# Tuning an antibody against a transcobalamin-like domain

The target, a transcobalamin-like C-terminal domain-containing protein from Candidatus Zambryskibacteria: MKYYRIGLLVLVALGLFIYTNRTIPIEKNINQEVVQAGATSLTIENLYTGKTVLISENETVLEMLEKLDLEDPQVRLSTKEYSGLGVLVESINGKKNGTDSKYWQYKVNDIMPQIGADKYKLKNGDRVEWYFDQSLF

The starting antibody Fv: VH: EVQLVESGGGLVQPGGSLRLSCAASGFFSSGAIMHWVRQAPGKGLEWVGAIDPGTGKTNYADSVKGRFTISADTSKNTAYLQMNSLRAEDTAVYYCARSSPVISQALAVYWGQGTLVTVSS VL: DIQMTQSPSSLSASVGDRVTITCRASQVIRDWLAWYQQKPGKAPKLLIYAASYLFSGVPSRFSGSGSGTDFTLTISSLQPEDFATYYCQQYYSVPYTFGQGTKVEIK

Backbone model:
Amino acid sequence: MKYYRIGLLVLVALGLFIYTNRTIPIEKNINQEVVQAGATSLTIENLYTGKTVLISENETVLEMLEKLDLEDPQVRLSTKEYSGLGVLVESINGKKNGTDSKYWQYKVNDIMPQIGADKYKLKNGDRVEWYFDQSLF
Amino acid sequence: EVQLVESGGGLVQPGGSLRLSCAASGFFSSGAIMHWVRQAPGKGLEWVGAIDPGTGKTNYADSVKGRFTISADTSKNTAYLQMNSLRAEDTAVYYCARSSPVISQALAVYWGQGTLVTVSS
Amino acid sequence: DIQMTQSPSSLSASVGDRVTITCRASQVIRDWLAWYQQKPGKAPKLLIYAASYLFSGVPSRFSGSGSGTDFTLTISSLQPEDFATYYCQQYYSVPYTFGQGTKVEIK
């Protein structure tokens, strides 16, 4: 009805209604920041194969696992902090270090980093692989 | 805190044998490698060898291959260095050192105080 | 075997000086390089691992850099307690060889 759509007051009321019904803008902003920082490809032995994971700026390999642990109950991440050295990944998906003399290890872009997963900062396009095997020694 | 204590050093004649022990407190067997490193008087550090106690796998420097044997007893949290056919050039302070599974299994992080081995007539 | 060559073999410097020690590997070892400090009569102490990562409790005046074959340990402002011998070690492949050491003397 054109008679009731005059002046600025109607536009303000519609703007307030639209604004008050937008309940998810904060999560979109958080997701946009994660997308802008990049994406990785994650493989975890017997759990994920080439899973795309969105990452934020300065996100570490461990922080990526911790994030996925909150989202997927199958991850079942367990860690232990070693003072002065960092955080060890002790189990993923119910498989824990020491079983059959095997241990969780990780590679980034086919190279074993010489730092803990809690210190390796991810970049866009990184390929991360977690595998459970004997030490390379 | 991880502490390592070497023992078994002493005076031995050339051609003799000696067994060193490295007792660990707070030692964990999940992926840690035990190393032996020696230092001749007034000289630098020399890696001797290492063992993965979980698998029993060992590696040695060429200077000691065939003469030295590294073993571990996980029930006692102890590693051993059996030294045979000793030579004067084996005279050194012998350190044991241990890696941490957090960083790299090859990186020696924790060190003992050392034990002196003297090979002399 | 991978040979590790340190330079210089010894040096003397004053408190407050910037000190640089180099280590060269005979083959590419990526960043699998550690630096140790050893004082007379003591076991070595880890300073730097993965070429550039400072071990916990090590003063921030120590830093490491390099990758591949050429590595550097830097002490930004030398202190009296830094009198020691410094060793690099590659842990890329067995045998895990050390450099010959660099003795740092304070004037």
């Amino acid at each position: 009805m054109k008679y009731y759509r005059i002046g600025l007051l109607v536009l303000v009321a519609l703007g307030l209604f639209i604004y008050t019904n937008r309940t998810i803008p904060i999560e979109k902003n958080i997701n946009q920041e994660v997308v802008q920082a990049g994406a990785t490809s994650l493989t975890i032995e017997n759990l994920y194969t080439g899973k795309t994971v969105l990452i934020s700026e300065n996100e570490t390999v461990l922080e990526m696992l911790e994030k996925l642990d909150l989202e997927d109950p199958q991850v079942r991440l367990s860690t232990k902090e070693y003072s002065g050295l960092g955080v060890l990944v002790e189990s993923i998906n119910g498989k824990k270090n020491g079983t059959d003399s095997k241990y969780w290890q990780y590679k980034v872009n086919d190279i074993m980093p010489q730092i803990g997963a809690d210190k390796y900062k991810l970049k866009n396009g990184d390929r991360v692989e977690w595998y459970f095997d004997q030490s390379l020694f | 805190e991880v502490q390592l204590v070497e023992s078994g050093g002493g005076l031995v004649q050339p051609g003799g044998s000696l067994r060193l022990s490295c007792a660990a407190s707070g030692f964990f067997s999940s992926g840690a490698i035990m190393h032996w490193v020696r230092q001749a008087p007034g000289k630098g550090l020399e890696w001797v060898g290492a063992i993965d106690p979980g698998t029993g796998k060992t590696n040695y420097a060429d200077s000691v291959k065939g003469r030295f044997t590294i073993s571990a007893d996980t029930s006692k949290n102890t590693a051993y260095l059996q030294m045979n056919s000793l030579r004067a050039e084996d005279t050194a302070v012998y350190y044991c050192a241990r890696s941490s599974p957090v960083i790299s299994q090859a990186l020696a992080v924790y060190w003992g105080q050392g034990t002196l081995v003297t090979v002399s007539s | 075997d991978i040979q590790m060559t340190q330079s210089p073999s010894s040096l003397s410097a004053s408190v407050g000086d910037r000190v640089t020690i180099t280590c060269r590997a005979s083959q590419v070892i990526r960043d699998w390089l550690a630096w140790y400090q050893q004082k007379p009569g003591k076991a070595p102490k880890l300073l730097i691992y993965a070429a550039s990562y400072l071990f916990s409790g090590v003063p921030s005046r120590f830093s490491g850099s390099g990758s591949g074959t050429d590595f550097t340990l830097t002490i930004s402002s030398l202190q009296p307690e830094d009198f020691a011998t410094y060793y690099c070690q590659q842990y890329y492949s067995v045998p895990y060889t050390f450099g010959q050491g660099t003795k740092v003397e304070i004037k």

The site combined target strands carrying Y82, L85, L88 and Y103 with loops carrying G84, Q114, I115 and S135, plus the terminal F137. At the start, CDR-H3 lay against the leucines, CDR-H2 gathered around F137, and the light chain covered Q114 and I115.

HC and LC mark the antibody's heavy and light chains, each numbered sequentially; residues without a chain label belong to the target. All structures and binding changes here were computed, and none was checked by experiment.

## 1. HC F28L and HC V102P

The first candidate, pairing HC F28L with HC V102P, was inferior to the starting design by the score. HC V102 had packed against Y82, L85, G86 and L88, whereas proline kept only Y82. HC position 28 merely grazed Y82 with either side chain. Lost hydrophobic packing was the likelier cause, though neither substitution was tested alone.

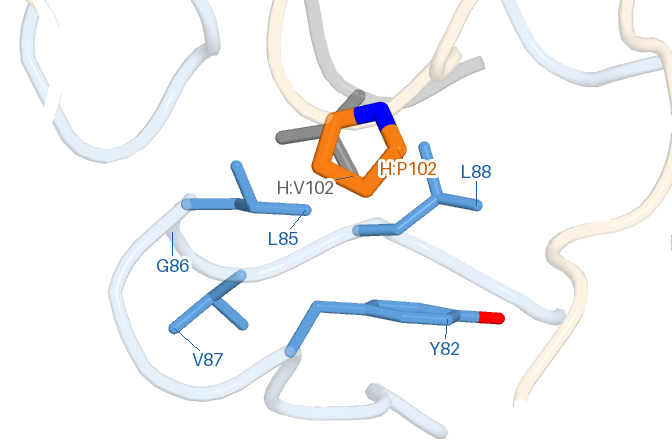
HC V102P beside target Y82, L85, G86, V87 and L88, with the old side chain gray, the new one orange and the target's residues blue. Here and below, any dashes link polar atoms that lie close in one sampled model; a bond that most other predictions lack is treated as absent in the text.

## 2. HC S100R and LC W32T

Combining HC S100R with LC W32T was predicted to be very harmful. The arginine reached Y82 and L85, and threonine kept the tryptophan's contact with Q114. However, HC P101 lost L88, HC V102 exchanged Y82 for V87, and HC V109 lost L85. A long, charged side chain may have disturbed this greasy patch, but the threonine could also have contributed.

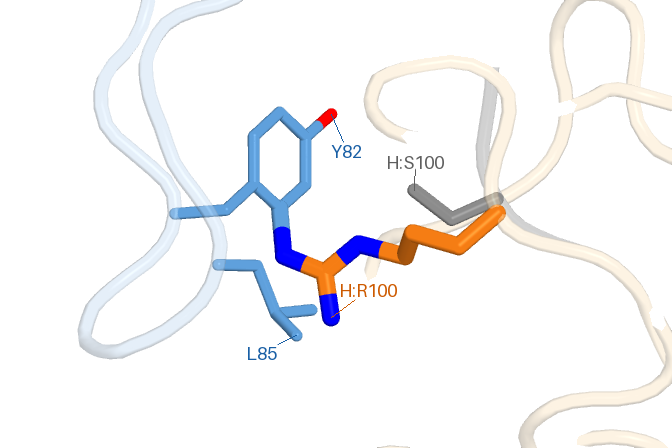
HC S100R with target Y82 and L85.

## 3. LC W32V

LC W32V on its own was superior by the score and became the current lead. Valine still packed on Q114, so that contact did not require a large ring. LC R30 and LC S56 gained hydrogen bonds to the backbones of M112 and G84, and HC V102 picked up V87, although some other heavy-chain contacts lapsed. The smaller side chain may have let the light chain settle more comfortably.

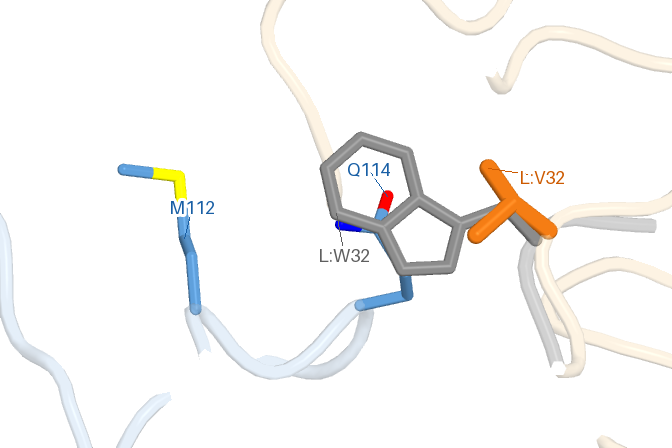
LC W32V with target M112 and Q114.

## 4. HC S30D and LC V94N

Together, HC S30D and LC V94N were predicted to be helpful, and both were carried forward. HC position 30 traded packing on N97 and Y103 for a hydrogen bond to Y82, a natural partner for a carboxylate. LC position 94 went from brushing F137 to bonding with its backbone, as HC N59 now did too. Bonds from HC D52, HC K57 and LC R30 disappeared. Better-placed polar groups plausibly explained the gain, which could not be assigned to either substitution.

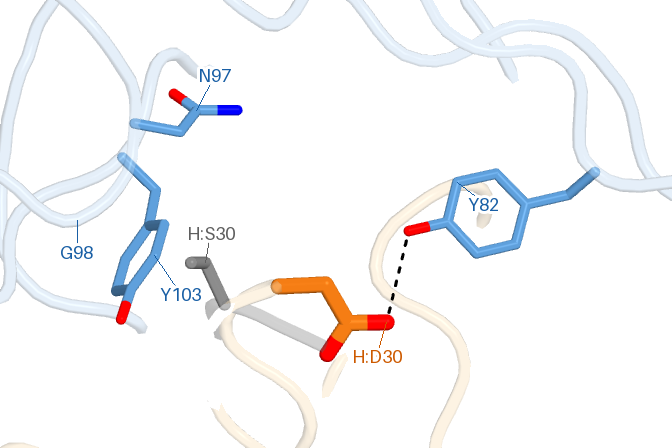
HC S30D with target Y82, N97, G98 and Y103.

## 5. HC D52N and HC Q105P

The candidate carrying HC D52N and HC Q105P was inferior to the current lead by the score. HC D52 had packed on F137, and HC Q105 had both packed and hydrogen-bonded with S135. Their replacements made only glancing contact, and HC N59 lost its bond to F137. The pair apparently loosened the hold on the target's tail.

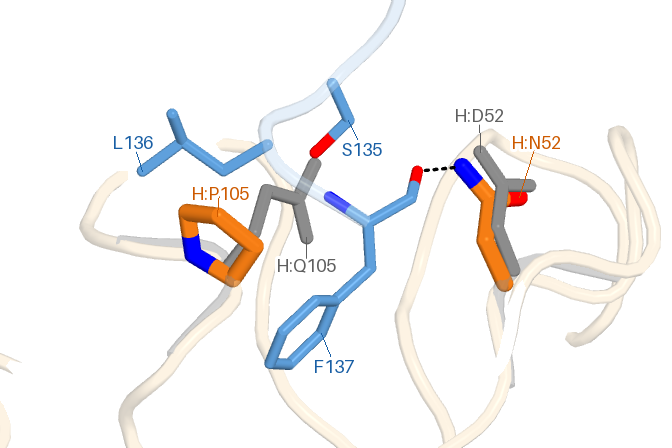
HC Q105P and HC D52N with target S135, L136 and F137.

## 6. HC I103T

HC I103T was predicted to be harmful. The isoleucine had lightly touched L85 and the stretch from P113 to G116, while threonine made no lasting contact. HC N59 and LC Y96 also lost interactions with F137. A smaller, more polar side chain may have suited this largely nonpolar spot poorly.

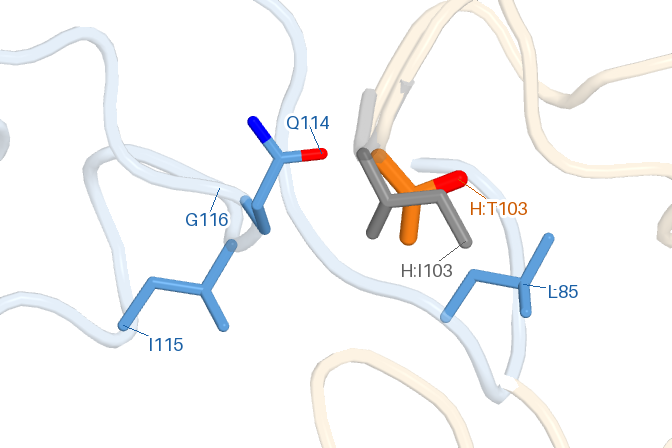
HC I103T near target L85, Q114, I115 and G116.

## 7. HC I103L

At the same position, HC I103L was predicted to be harmless, with no real gain, so isoleucine stayed. Leucine also lacked a lasting target contact, but the surrounding interactions survived. Set beside threonine, this suggested that hydrophobic bulk mattered more than any particular contact.

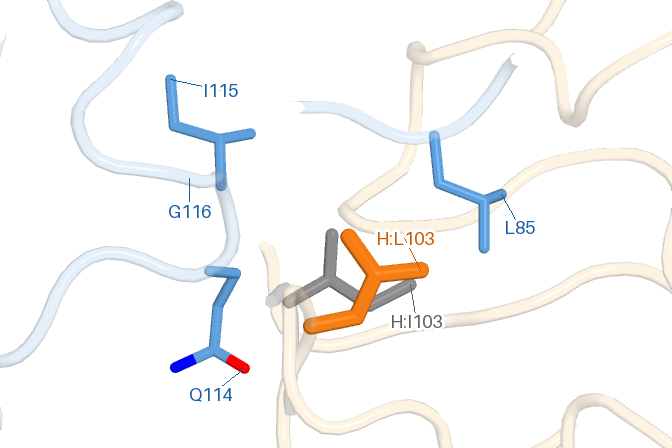
HC I103L near target L85, Q114, I115 and G116.

## 8. HC A106G

By the score, HC A106G was inferior. Neither residue held a contact with the target, yet HC N59 and LC Y96 again lost interactions with F137. Glycine allows more backbone freedom, so a less settled CDR-H3 was one possible explanation.

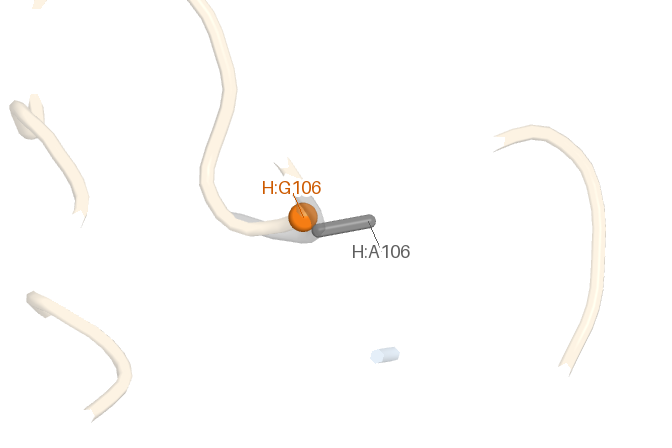
HC A106G, with no target residue close enough to be drawn.

## 9. LC Y53R

Introducing LC Y53R was predicted to be harmful. Arginine packed on I115 as tyrosine had, while HC P101 lost Y82. An aromatic face may have covered I115 better, and a positive charge may have been unwelcome near K119. LC R30 regained its bond to M112, as in candidates 6 and 8, showing that an extra hydrogen bond did not guarantee improvement.

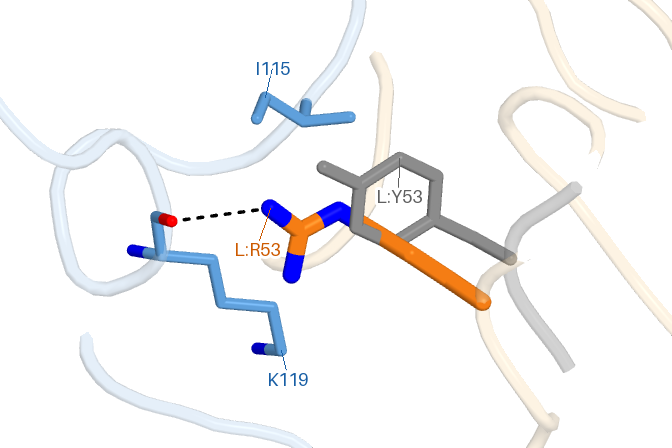
LC Y53R with target I115 and K119.

## 10. HC Q105D

HC Q105D was inferior by the score. Aspartate preserved both the packing and the hydrogen bond with S135, so the contacts did not explain the result. The cost of partly burying a negative charge was a possibility.

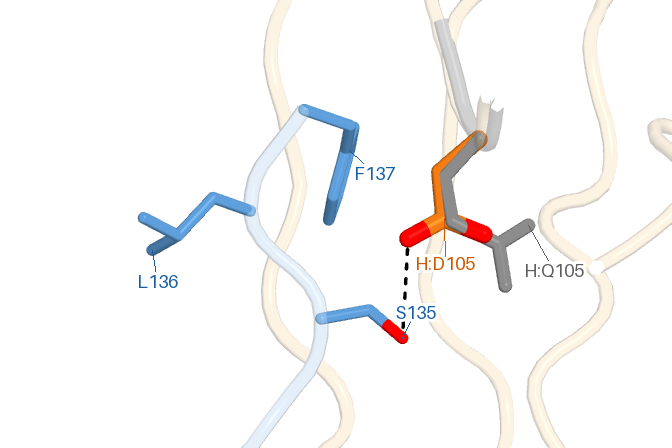
HC Q105D with target S135, L136 and F137.

## 11. LC F55P

LC F55P was predicted to be helpful and joined the current lead. Proline kept the phenylalanine's packing on L85, and neighboring LC S56 formed a backbone-to-backbone hydrogen bond with G84. Proline's compact, rigid ring may have positioned CDR-L2 for that pairing.

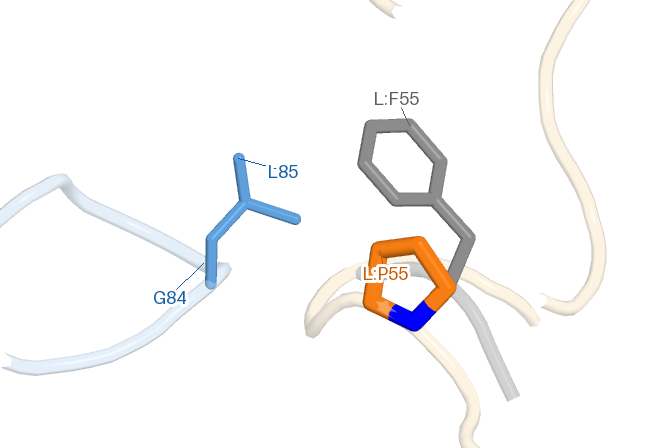
LC F55P with target G84 and L85.

## 12. HC P101F

With HC P101F, the design was inferior by the score. Proline had rested on Y82 and L88, but phenylalanine lay against the target's Y103 and Q105 instead. LC P55 lost L85, and HC N59 and LC Y96 lost their bonds to F137. The larger ring probably did not fit the proline's niche.

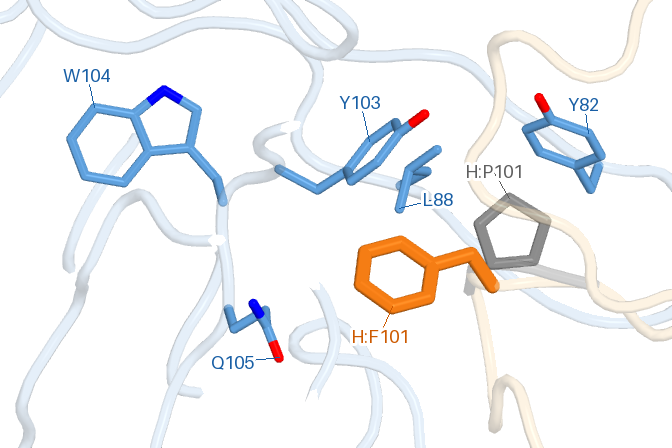
HC P101F with target Y82, L88, Y103, W104 and Q105.

## 13. HC Q105V

HC Q105V was about level by the score and was not kept. Valine packed on S135 without a side-chain hydrogen bond, and LC Y96 lost its contacts with F137. Since aspartate had kept the S135 bond and fared worse, uncharged packing seemed to matter more here than the bond.

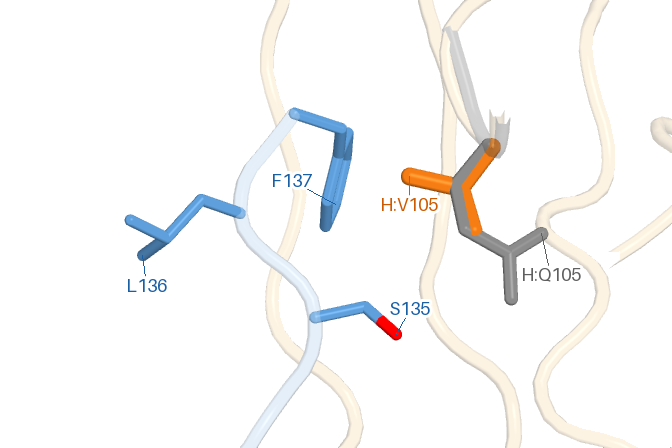
HC Q105V with target S135, L136 and F137.

## 14. HC P101V and HC V109M

Pairing HC P101V with HC V109M was predicted to be strongly harmful. Valine at HC position 101 kept L88 but lost Y82, while methionine turned a faint touch on L85 into packing. HC D30 lost its bond to Y82, HC N59 its bond to F137, and LC P55 its contact with L85. Either removing the proline or crowding L85 could have been responsible.

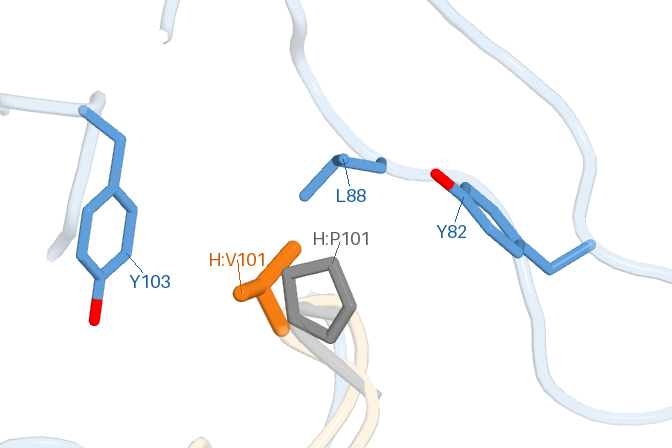
HC P101V with target Y82, L88 and Y103.

## 15. HC T58L and HC S104L

The combination of HC T58L and HC S104L was inferior by the score. HC position 58 only skimmed F137 before and after. HC S104 had hydrogen-bonded to Q114, whereas leucine packed on the target's Q105, and neighboring CDR-H3 residues lost packing on L85 and S135. Replacing the small polar anchor was the likelier problem, although it was not isolated.

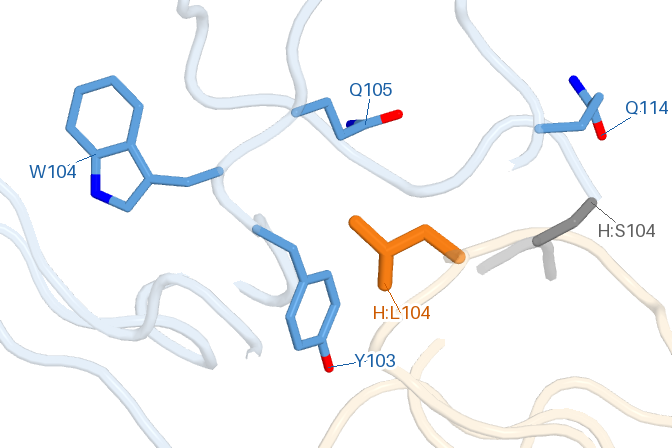
HC S104L with target Y103, W104, Q105 and Q114.

## The final design

The best design overall was candidate 11: VH: EVQLVESGGGLVQPGGSLRLSCAASGFFSDGAIMHWVRQAPGKGLEWVGAIDPGTGKTNYADSVKGRFTISADTSKNTAYLQMNSLRAEDTAVYYCARSSPVISQALAVYWGQGTLVTVSS VL: DIQMTQSPSSLSASVGDRVTITCRASQVIRDVLAWYQQKPGKAPKLLIYAASYLPSGVPSRFSGSGSGTDFTLTISSLQPEDFATYYCQQYYSNPYTFGQGTKVEIK

It carried HC S30D, LC W32V, LC F55P and LC V94N. It was far superior to the start by the score, and its interface was predicted with confidence, although the LC N94 hydrogen bond was not among its final contacts.

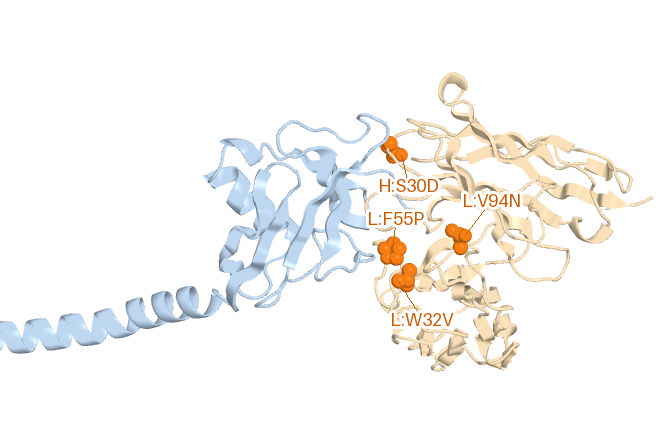
The final complex, with the target pale blue, the antibody pale orange and the side chains that differ from the start as orange spheres.

## What this target wants

The predictions favored compact hydrophobic residues over the patch from Y82 to L88: proline at HC 101, valine at HC 102 and proline at LC 55, backed by isoleucine or leucine at HC 103. Around it, the best model placed HC D30 on Y82, HC S104 and LC V32 on Q114, LC S56 on G84 and aromatic LC Y53 on I115. F137 was enclosed by HC I33, CDR-H2 and LC Y96, with HC N59 and LC Y96 bonding to its backbone. Glutamine or valine at HC 105 suited S135.

The predictions argued against phenylalanine at HC 101, threonine at HC 103, aspartate at HC 105, glycine at HC 106 and arginine at LC 53. Paired substitutions also cast doubt on larger residues at HC 100, 104 and 109, and on proline at HC 102 or 105.